# Side chains at a minibinder interface

The target was a DUF1801 domain-containing protein from Acidobacteriota.

Target sequence: MRPTDWTLRPLDDELGEALRAELLAWPGVKSRPMMGCLAFFRKKNFLGAYVNRNLPKEKPEWLNRPDEPTFVWVRLRPDDAARAMHVPWLRKCRLAFAGWVEIPLDSRKMLEEAVRWFGRAYERAAPPARKRAPKRSRKRLCKRPRKRARKKF

Starting binder sequence: SKEAAKEFLKENIDLEKAAGMSSEEVSKKAEKAIEKHGLSEASAFDVIYILHELLYKIRKRRQQ

The predicted pose of the binder on its target:
């Protein structure tokens, strides 16, 4: 899997590049080319994928339909996925994987909506909470200080 | 990887039988196998994707 194959080849979908740039700025997010898609992960948890119609020609014809816009898949919690199905321009993922939705990426407005849904996927994919038990203490903490104090503090 | 996904599918899904099922039925069957074996989410993506690709090829050959 070679990320450079995707970053070196021009995409003729500026919205896809903008989506990629936005998501890669989020903490812990990375991407990988996978099966003719660009997949996004938060650590080991799948967020979704960008399905660009100009990806390599080995992408299978059942996935690459020339009359469809570029789209994304986003993996959502069940309650978010159910809510998404009430939005007329969102659809169930054609791979029928549970909780995934398809979002067309055909306008700046749809890019902004896709980013919002990816935010929900990002929250779903939060790593499991670990007890970082502060030994011995609770942190005293807290009053305001936060800020300035730490440095010279 | 493609090869690991193909091997997983051969061991867990009867692809010839699955080619006659709907995509939803097939994906649910694959999801159960993925969960049973504790596959990572990246491996699960590979499995589901390769499953649909293999079924498409089988269905297309059956129509020739």
């Amino acid at each position: 899997m070679r990320p450079t194959d995707w970053t070196l080849r021009p995409l003729d979908d500026e919205l896809g590049e903008a989506l990629r740039a936005e998501l890669l700025a989020w903490p812990g997010v990375k991407s990988r080319p996978m099966m003719g898609c660009l997949a996004f992960f938060r650590k080991k948890n799948f967020l979704g994928a960008y399905v660009n119609r100009n990806l390599p020609k080995e992408k299978p014809e059942w996935l690459n339909r020339p009359d469809e816009p570029t789209f994304v898949w986003v993996r959502l919690r069940p309650d978010d996925a159910a809510r998404a199905m009430h939005v007329p321009w969102l659809r169930k993922c054609r791979l029928a994987f549970a909780g995934w939705v398809e979002i067309p990426l055909d306008s700046r407005k749809m890019l902004e909506e896709a980013v919002r849904w990816f935010g929900r996927a990002y929250e779903r994919a939060a790593p499991p909470a670990r007890k970082r038990a502060p030994k011995r203490s609770r942190k005293r903490l807290c009053k305001r200080p936060r800020k300035r104090a730490r440095k010279k503090f | 990887s493609k090869e690991a996904a193909k091997e997983f599918l051969k061991e867990n899904i009867d692809l010839e039988k699955a080619a006659g099922m709907s995509s939803e039925e097939v994906s649910k069957k694959a999801e159960k196998a993925i969960e049973k074996h504790g596959l990572s989410e990246a491996s699960a993506f590979d499995v589901i994707y390769i499953l649909h690709e293999l079924l498409y090829k089988i269905r297309k050959r059956r129509q020739q």

All structures, and every judgment of whether a substitution strengthened, weakened or maintained binding, came from computation rather than measurement.

## Along helices 3 and 4

Step 1 combined Val26Ala and Tyr56Gly in the binder and left predicted affinity essentially unchanged. Position 26 made no lasting contact either way. Tyr56, on helix 4, had hydrogen-bonded to target Glu61 and rested against it and Trp62. Glycine gave up these contacts, which suggested they were dispensable. The starting design was retained.

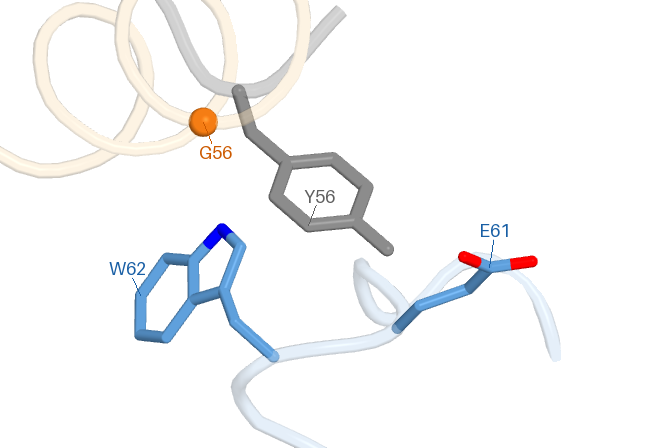
Tyr56Gly beside target Glu61 and Trp62, with the old side chain gray, the new one orange and target residues blue. These views use one predicted model apiece and draw its polar contacts as dashes; only those that persist from model to model count as bonds in the text.

In step 2, Glu41Ala with Phe45Met was predicted to diminish binding sharply. On helix 4, Glu41 had formed salt bridges with target Arg75 and Arg124 and a hydrogen bond to the target's Phe46 backbone. Binder Phe45 had nestled among target Met34, Phe46, Trp73 and Trp100. Without the charge and the ring, the binder could not be placed reliably.

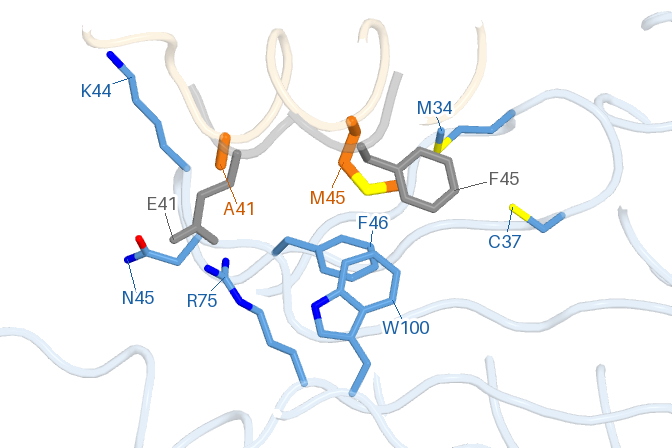
Glu41Ala and Phe45Met with target Met34, Phe46, Arg75 and Trp100.

Step 3, Ile48Phe with Tyr49Asp, ranked far worse. Binder Ile48 had lain against target Leu95 and Phe97, while Tyr49 had touched target Met35, Pro60 and Leu63 and hydrogen-bonded to the Met35 backbone. The variant had no dependable binding geometry. Crowding at 48 or a charge among nonpolar neighbors at 49 could have been responsible.

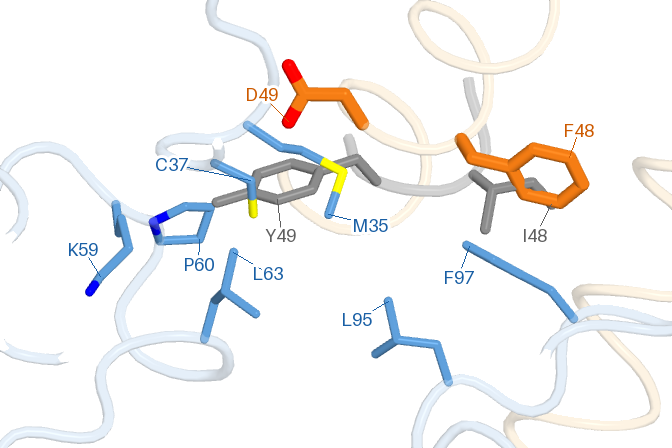
Ile48Phe and Tyr49Asp with target Met35, Pro60, Leu95 and Phe97.

Predicted affinity rose in step 4, with Asp46Val and Ile48Leu. Valine kept the aspartate's contact with target Met35, plausibly offering that greasy side chain a better partner. Leucine still met target Phe97 but no longer Leu95. On helix 3, binder Ser27 moved its hydrogen bond from the backbone of target Leu95 to that of Ala96. Both substitutions were carried forward, their separate contributions unknown.

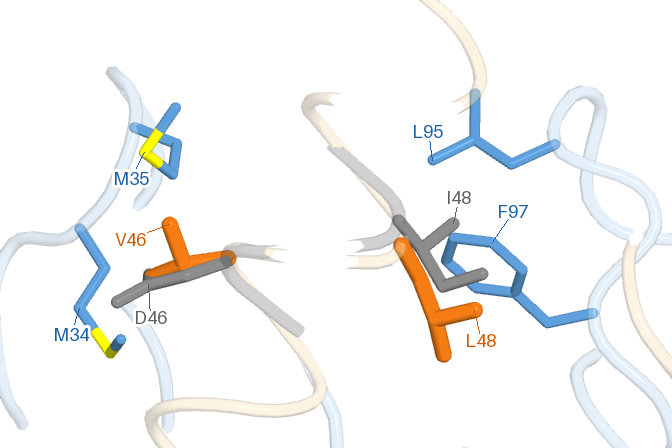
Asp46Val and Ile48Leu with target Met35, Leu95 and Phe97.

## The start and middle of helix 4

Step 5, Phe45Ile alone, was computed to be strongly unfavorable relative to the new best design. Isoleucine still reached target Met34 and Phe46 and picked up Phe41, but lost Met35, Trp73 and Trp100. Hydrophobicity alone was apparently insufficient: the pocket seemed to need the reach and flat face of a ring.

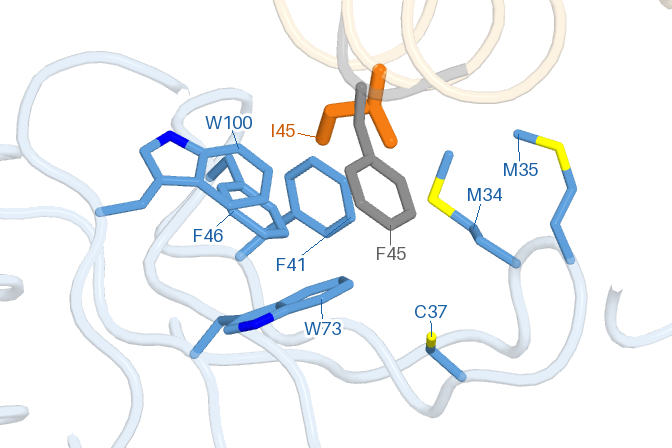
Phe45Ile with target Met34, Phe46, Trp73 and Trp100.

With Glu41Leu in step 6, predicted affinity fell. Leucine lay against target Phe46 and Arg75, but could form neither the glutamate's hydrogen bond to the Phe46 backbone nor its salt bridge to Arg75. Nonpolar contact seemed a poor replacement for a carboxylate here.

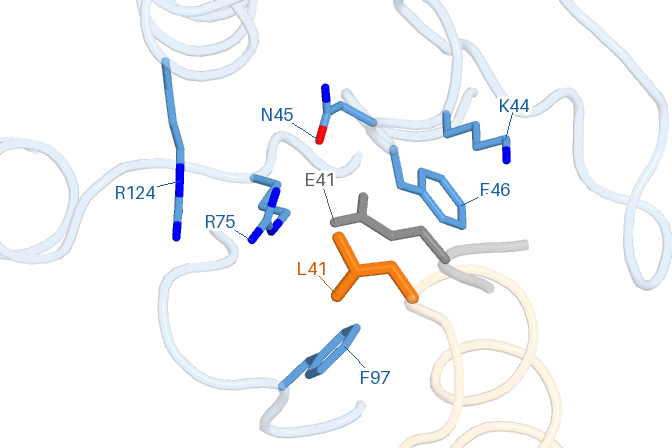
Glu41Leu with target Asn45, Phe46 and Arg75.

Step 7 paired Glu41Gln with Ala42Phe and ranked far worse. The neutral glutamine lost the salt bridge and hydrogen bond, only grazing target Lys44, Asn45 and Phe46. Binder Ala42 had sat against target Phe41, whereas the bulky replacement met Met34 instead. Lost charge, added bulk or both may have mattered.

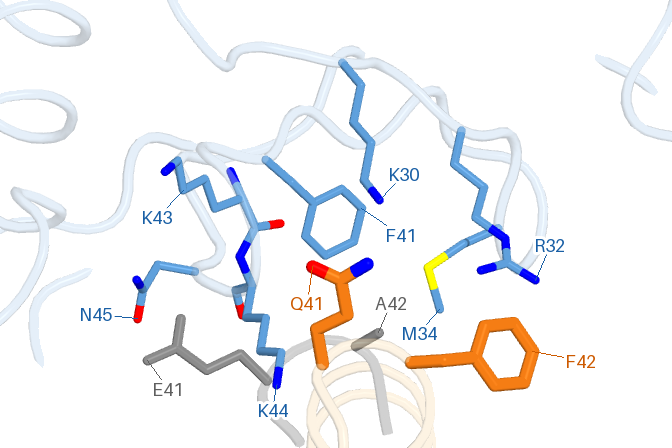
Ala42Phe and Glu41Gln with target Met34, Phe41, Lys44 and Asn45.

Tyr49Ile, in step 8, was predicted to boost binding. Isoleucine gave up the hydrogen bond to the backbone of target Met35 and the contact with Leu63, but kept Met35, Pro60 and Trp62 and reached Trp73. Binder Phe45 also gained target Ala49, and binder Ser27 gained Phe97. A more compact nonpolar side chain may have let the surfaces settle together. This became the best design so far.

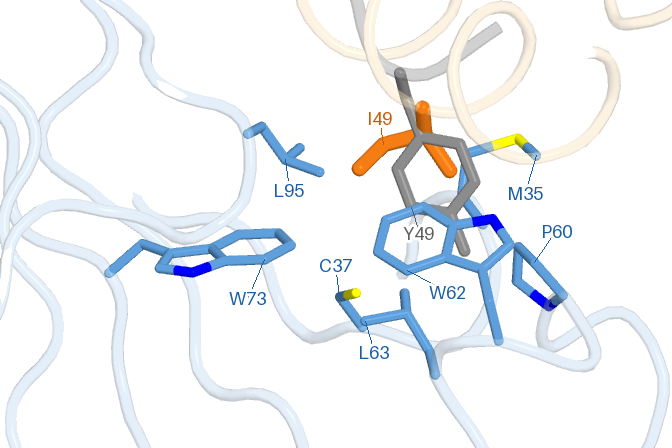
Tyr49Ile with target Met35, Pro60, Trp62 and Trp73.

In step 9, Glu41Met with His52Met was computed to be highly unfavorable. Met41 touched target Phe46, Arg75 and Phe97 but lacked the glutamate's polar bonds, as leucine had. Further along helix 4, Met52 kept the histidine's contacts with target Trp62 and Leu95 but lost Phe97. The missing charge probably explained at least part of the drop.

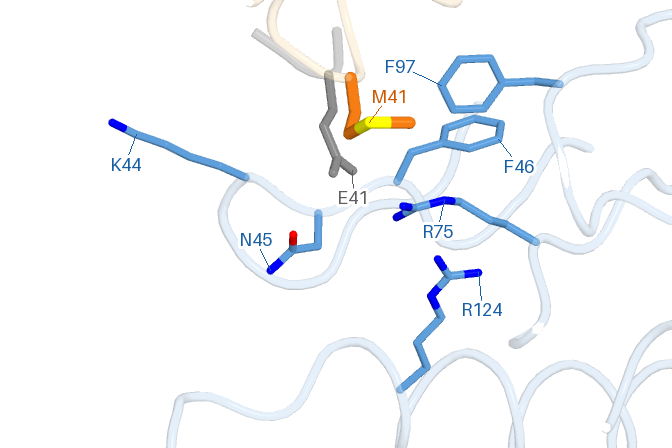
Glu41Met with target Phe46, Arg75 and Phe97.

## Helix 1 and the contacts with the target's loops

Step 10, Lys2Arg on helix 1, ranked about level with the best design so far and was not kept. Both side chains touched target Met35. The lysine's salt bridge to target Glu58 disappeared, while binder His52 gained a hydrogen bond to the backbone of target Leu95. These changes were either minor or offsetting.

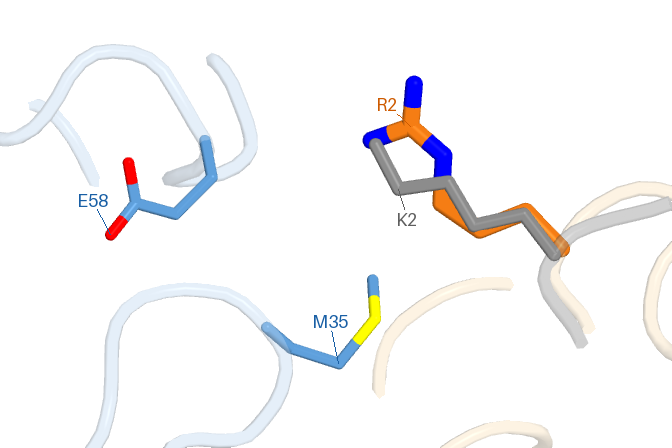
Lys2Arg with target Met35 and Glu58.

Predicted affinity fell steeply in step 11, with Ser27Ile and His52Tyr. Lacking a hydroxyl, Ile27 lost the hydrogen bond to target Ala96 and touched only Phe97. Tyr52 kept target Trp62 and Leu95 but lost Phe97. Binder Glu31 also lost its hydrogen bond to the backbone of target Ala98. The larger side chains may have unsettled the fit against this loop, though neither was tested alone.

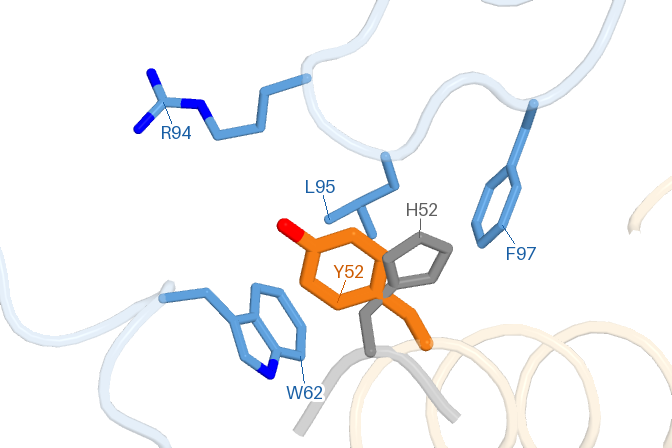
His52Tyr with target Trp62, Leu95 and Phe97.

## Helix 4 near the target's Arg75 and Trp62

Step 12, Glu41Asp with Glu53Gln, was computed to be favorable. The shorter aspartate preserved the contacts with target Asn45 and Phe46, the backbone hydrogen bond and the Arg75 salt bridge. Binder Glu53 had rested on target Pro60 and Trp62, which glutamine merely brushed. The contacts did not explain the gain, though removing a charge near target Glu61 might have helped. Both substitutions entered the best design so far.

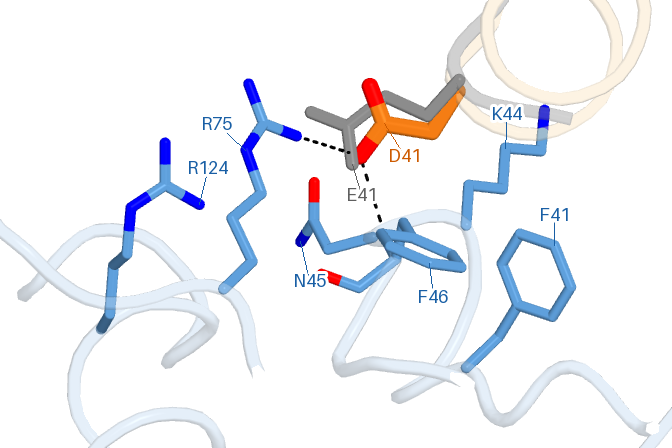
Glu41Asp with target Asn45, Phe46 and Arg75.

Step 13 combined Asp41Glu with Ile49Val and ranked worse. Glutamate made the same contacts as aspartate. The smaller valine kept target Met35, gained Pro60 and a backbone hydrogen bond to Trp62, but no longer packed against Trp62 or Trp73. Poorer filling was a plausible cause, although the longer acid could also have contributed.

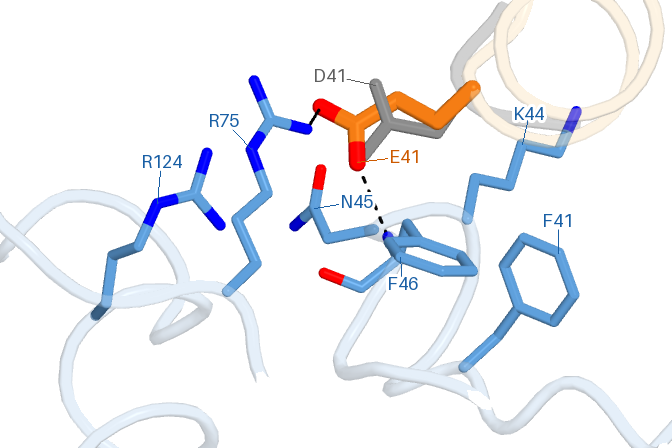
Asp41Glu with target Asn45, Phe46 and Arg75.

## Helix 3 and the hydrophobic face of helix 4

Ser27Asn with Ser43Ala, in step 14, was computed to be roughly neutral and was not adopted. Asparagine hydrogen-bonded to the backbone of target Leu95 as well as Ala96, perhaps offsetting the loss of binder Glu31's bond to target Ala98. Binder position 43 had no persistent contact before or after.

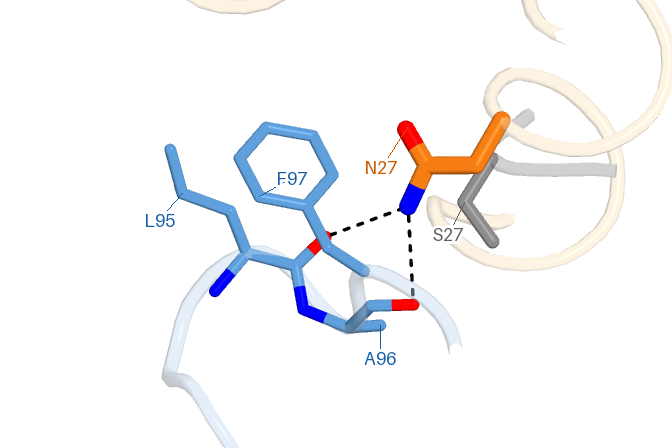
Ser27Asn with target Leu95, Ala96 and Phe97.

Predicted affinity held about steady in step 15, with Glu24Gln and Ile49Leu. Binder position 24 went from resting on target Ala96 to skimming it. Leucine met target Met35, Trp62 and Trp73 just as isoleucine had, suggesting that either isomer filled the site. Neither substitution was kept.

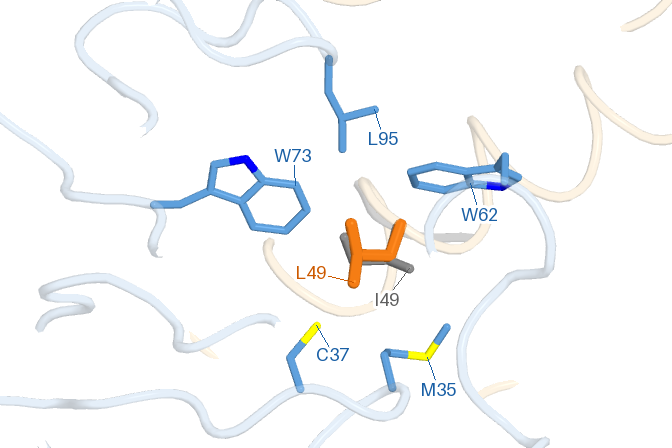
Ile49Leu with target Met35, Trp62 and Trp73.

In step 16, Glu31His with Phe45Met was predicted to diminish binding greatly. His31 hydrogen-bonded to the backbone of target Leu95 and Ala96 instead of Ala98. Met45 kept target Phe46, Trp73 and Trp100 but lost Met34, Met35, Cys37 and Ala49, and binder Asp41 lost its backbone hydrogen bond to the target. This was consistent with a pocket that needed the ring, though His31 may have shared the blame.

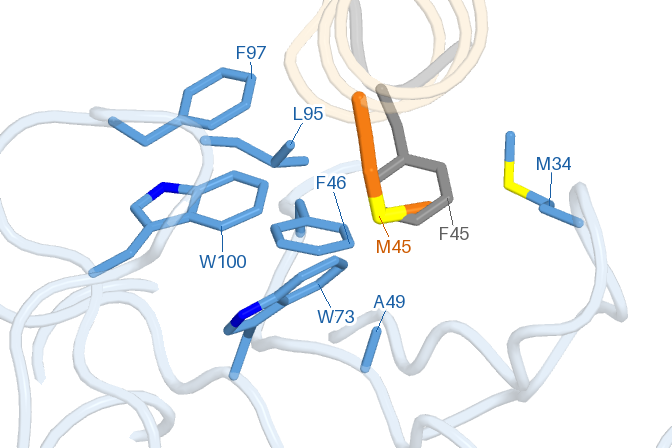
Phe45Met with target Met34, Phe46, Trp73 and Trp100.

Step 17, Glu25Lys on helix 3, ranked about the same and was set aside. Neither side chain engaged the target consistently, which probably explained why reversing the charge mattered so little.

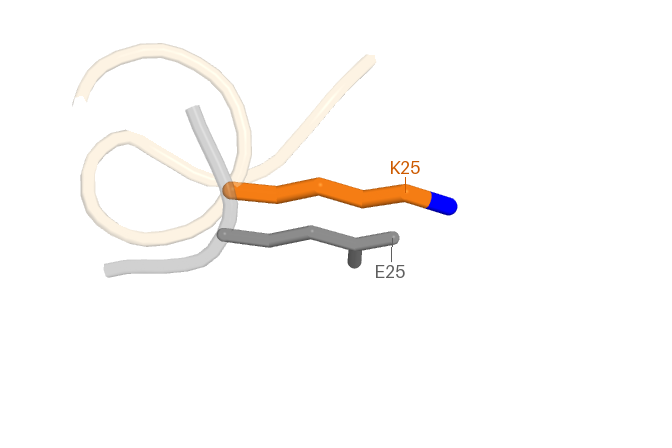
Glu25Lys, with no target residue near enough to draw.

Step 18, Phe45Gln with Leu48Phe, was computed to be severely unfavorable. It put a polar amide in place of the pocket-filling ring and enlarged the leucine that had fitted against target Phe97 and Trp100. No trustworthy arrangement of the complex emerged, so neither substitution's effect could be traced.

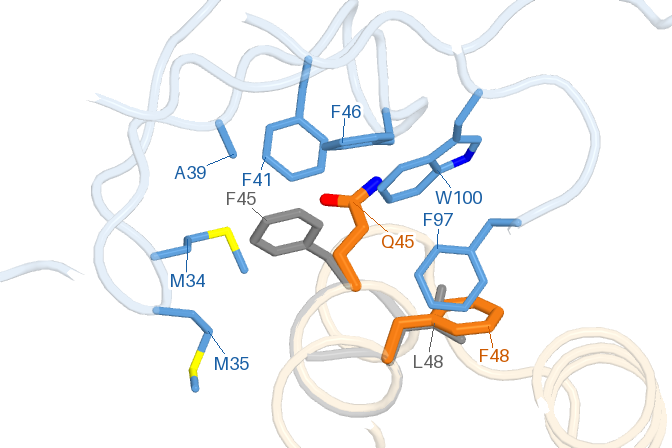
Phe45Gln and Leu48Phe, overlaid on the earlier design's pose, with target Met34, Phe46, Phe97 and Trp100.

## The interface as a whole

The best design overall came from step 12 and carried Glu41Asp, Asp46Val, Ile48Leu, Tyr49Ile and Glu53Gln. It ranked far better than the start, with a confidently predicted interface.

Final binder sequence: SKEAAKEFLKENIDLEKAAGMSSEEVSKKAEKAIEKHGLSDASAFVVLIILHQLLYKIRKRRQQ

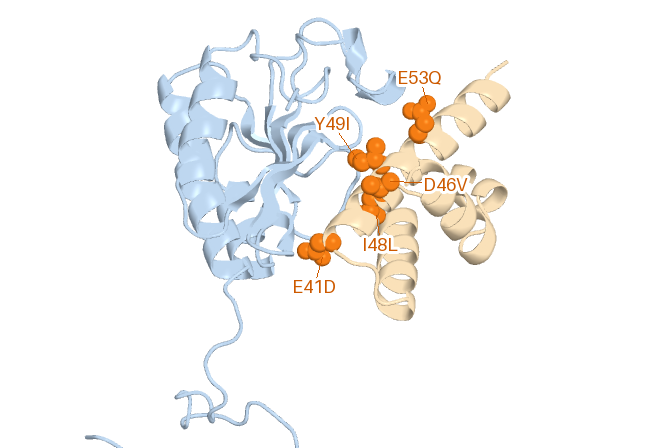
The final complex, with the target pale blue, the binder pale orange and side chains differing from the start shown as orange spheres.

The predictions favored an interface carried by binder helix 4, with phenylalanine at 45 in the pocket lined by target Met34, Phe46, Trp73 and Trp100, and an acid at 41 engaging target Arg75 and the Phe46 backbone. The best design used aspartate, although its advantage over glutamate was never isolated. Around these anchors they favored aliphatic side chains: isoleucine or leucine at 49 against target Met35, Trp62 and Trp73, and the jointly introduced Val46 and Leu48 against target Met35 and Phe97, respectively. At binder position 27, a small hydrogen-bonding residue appeared to suit the backbone of the target's Leu95–Ala98 loop. Binder positions 2, 24, 25, 26, 43 and 56 tolerated the substitutions tried.

The predictions argued most clearly against replacing Phe45 or removing the negative charge at 41. On the weaker evidence of paired substitutions, they also discouraged phenylalanine at 42 or 48, aspartate or valine at 49, isoleucine at 27, histidine at 31, and methionine or tyrosine in place of His52.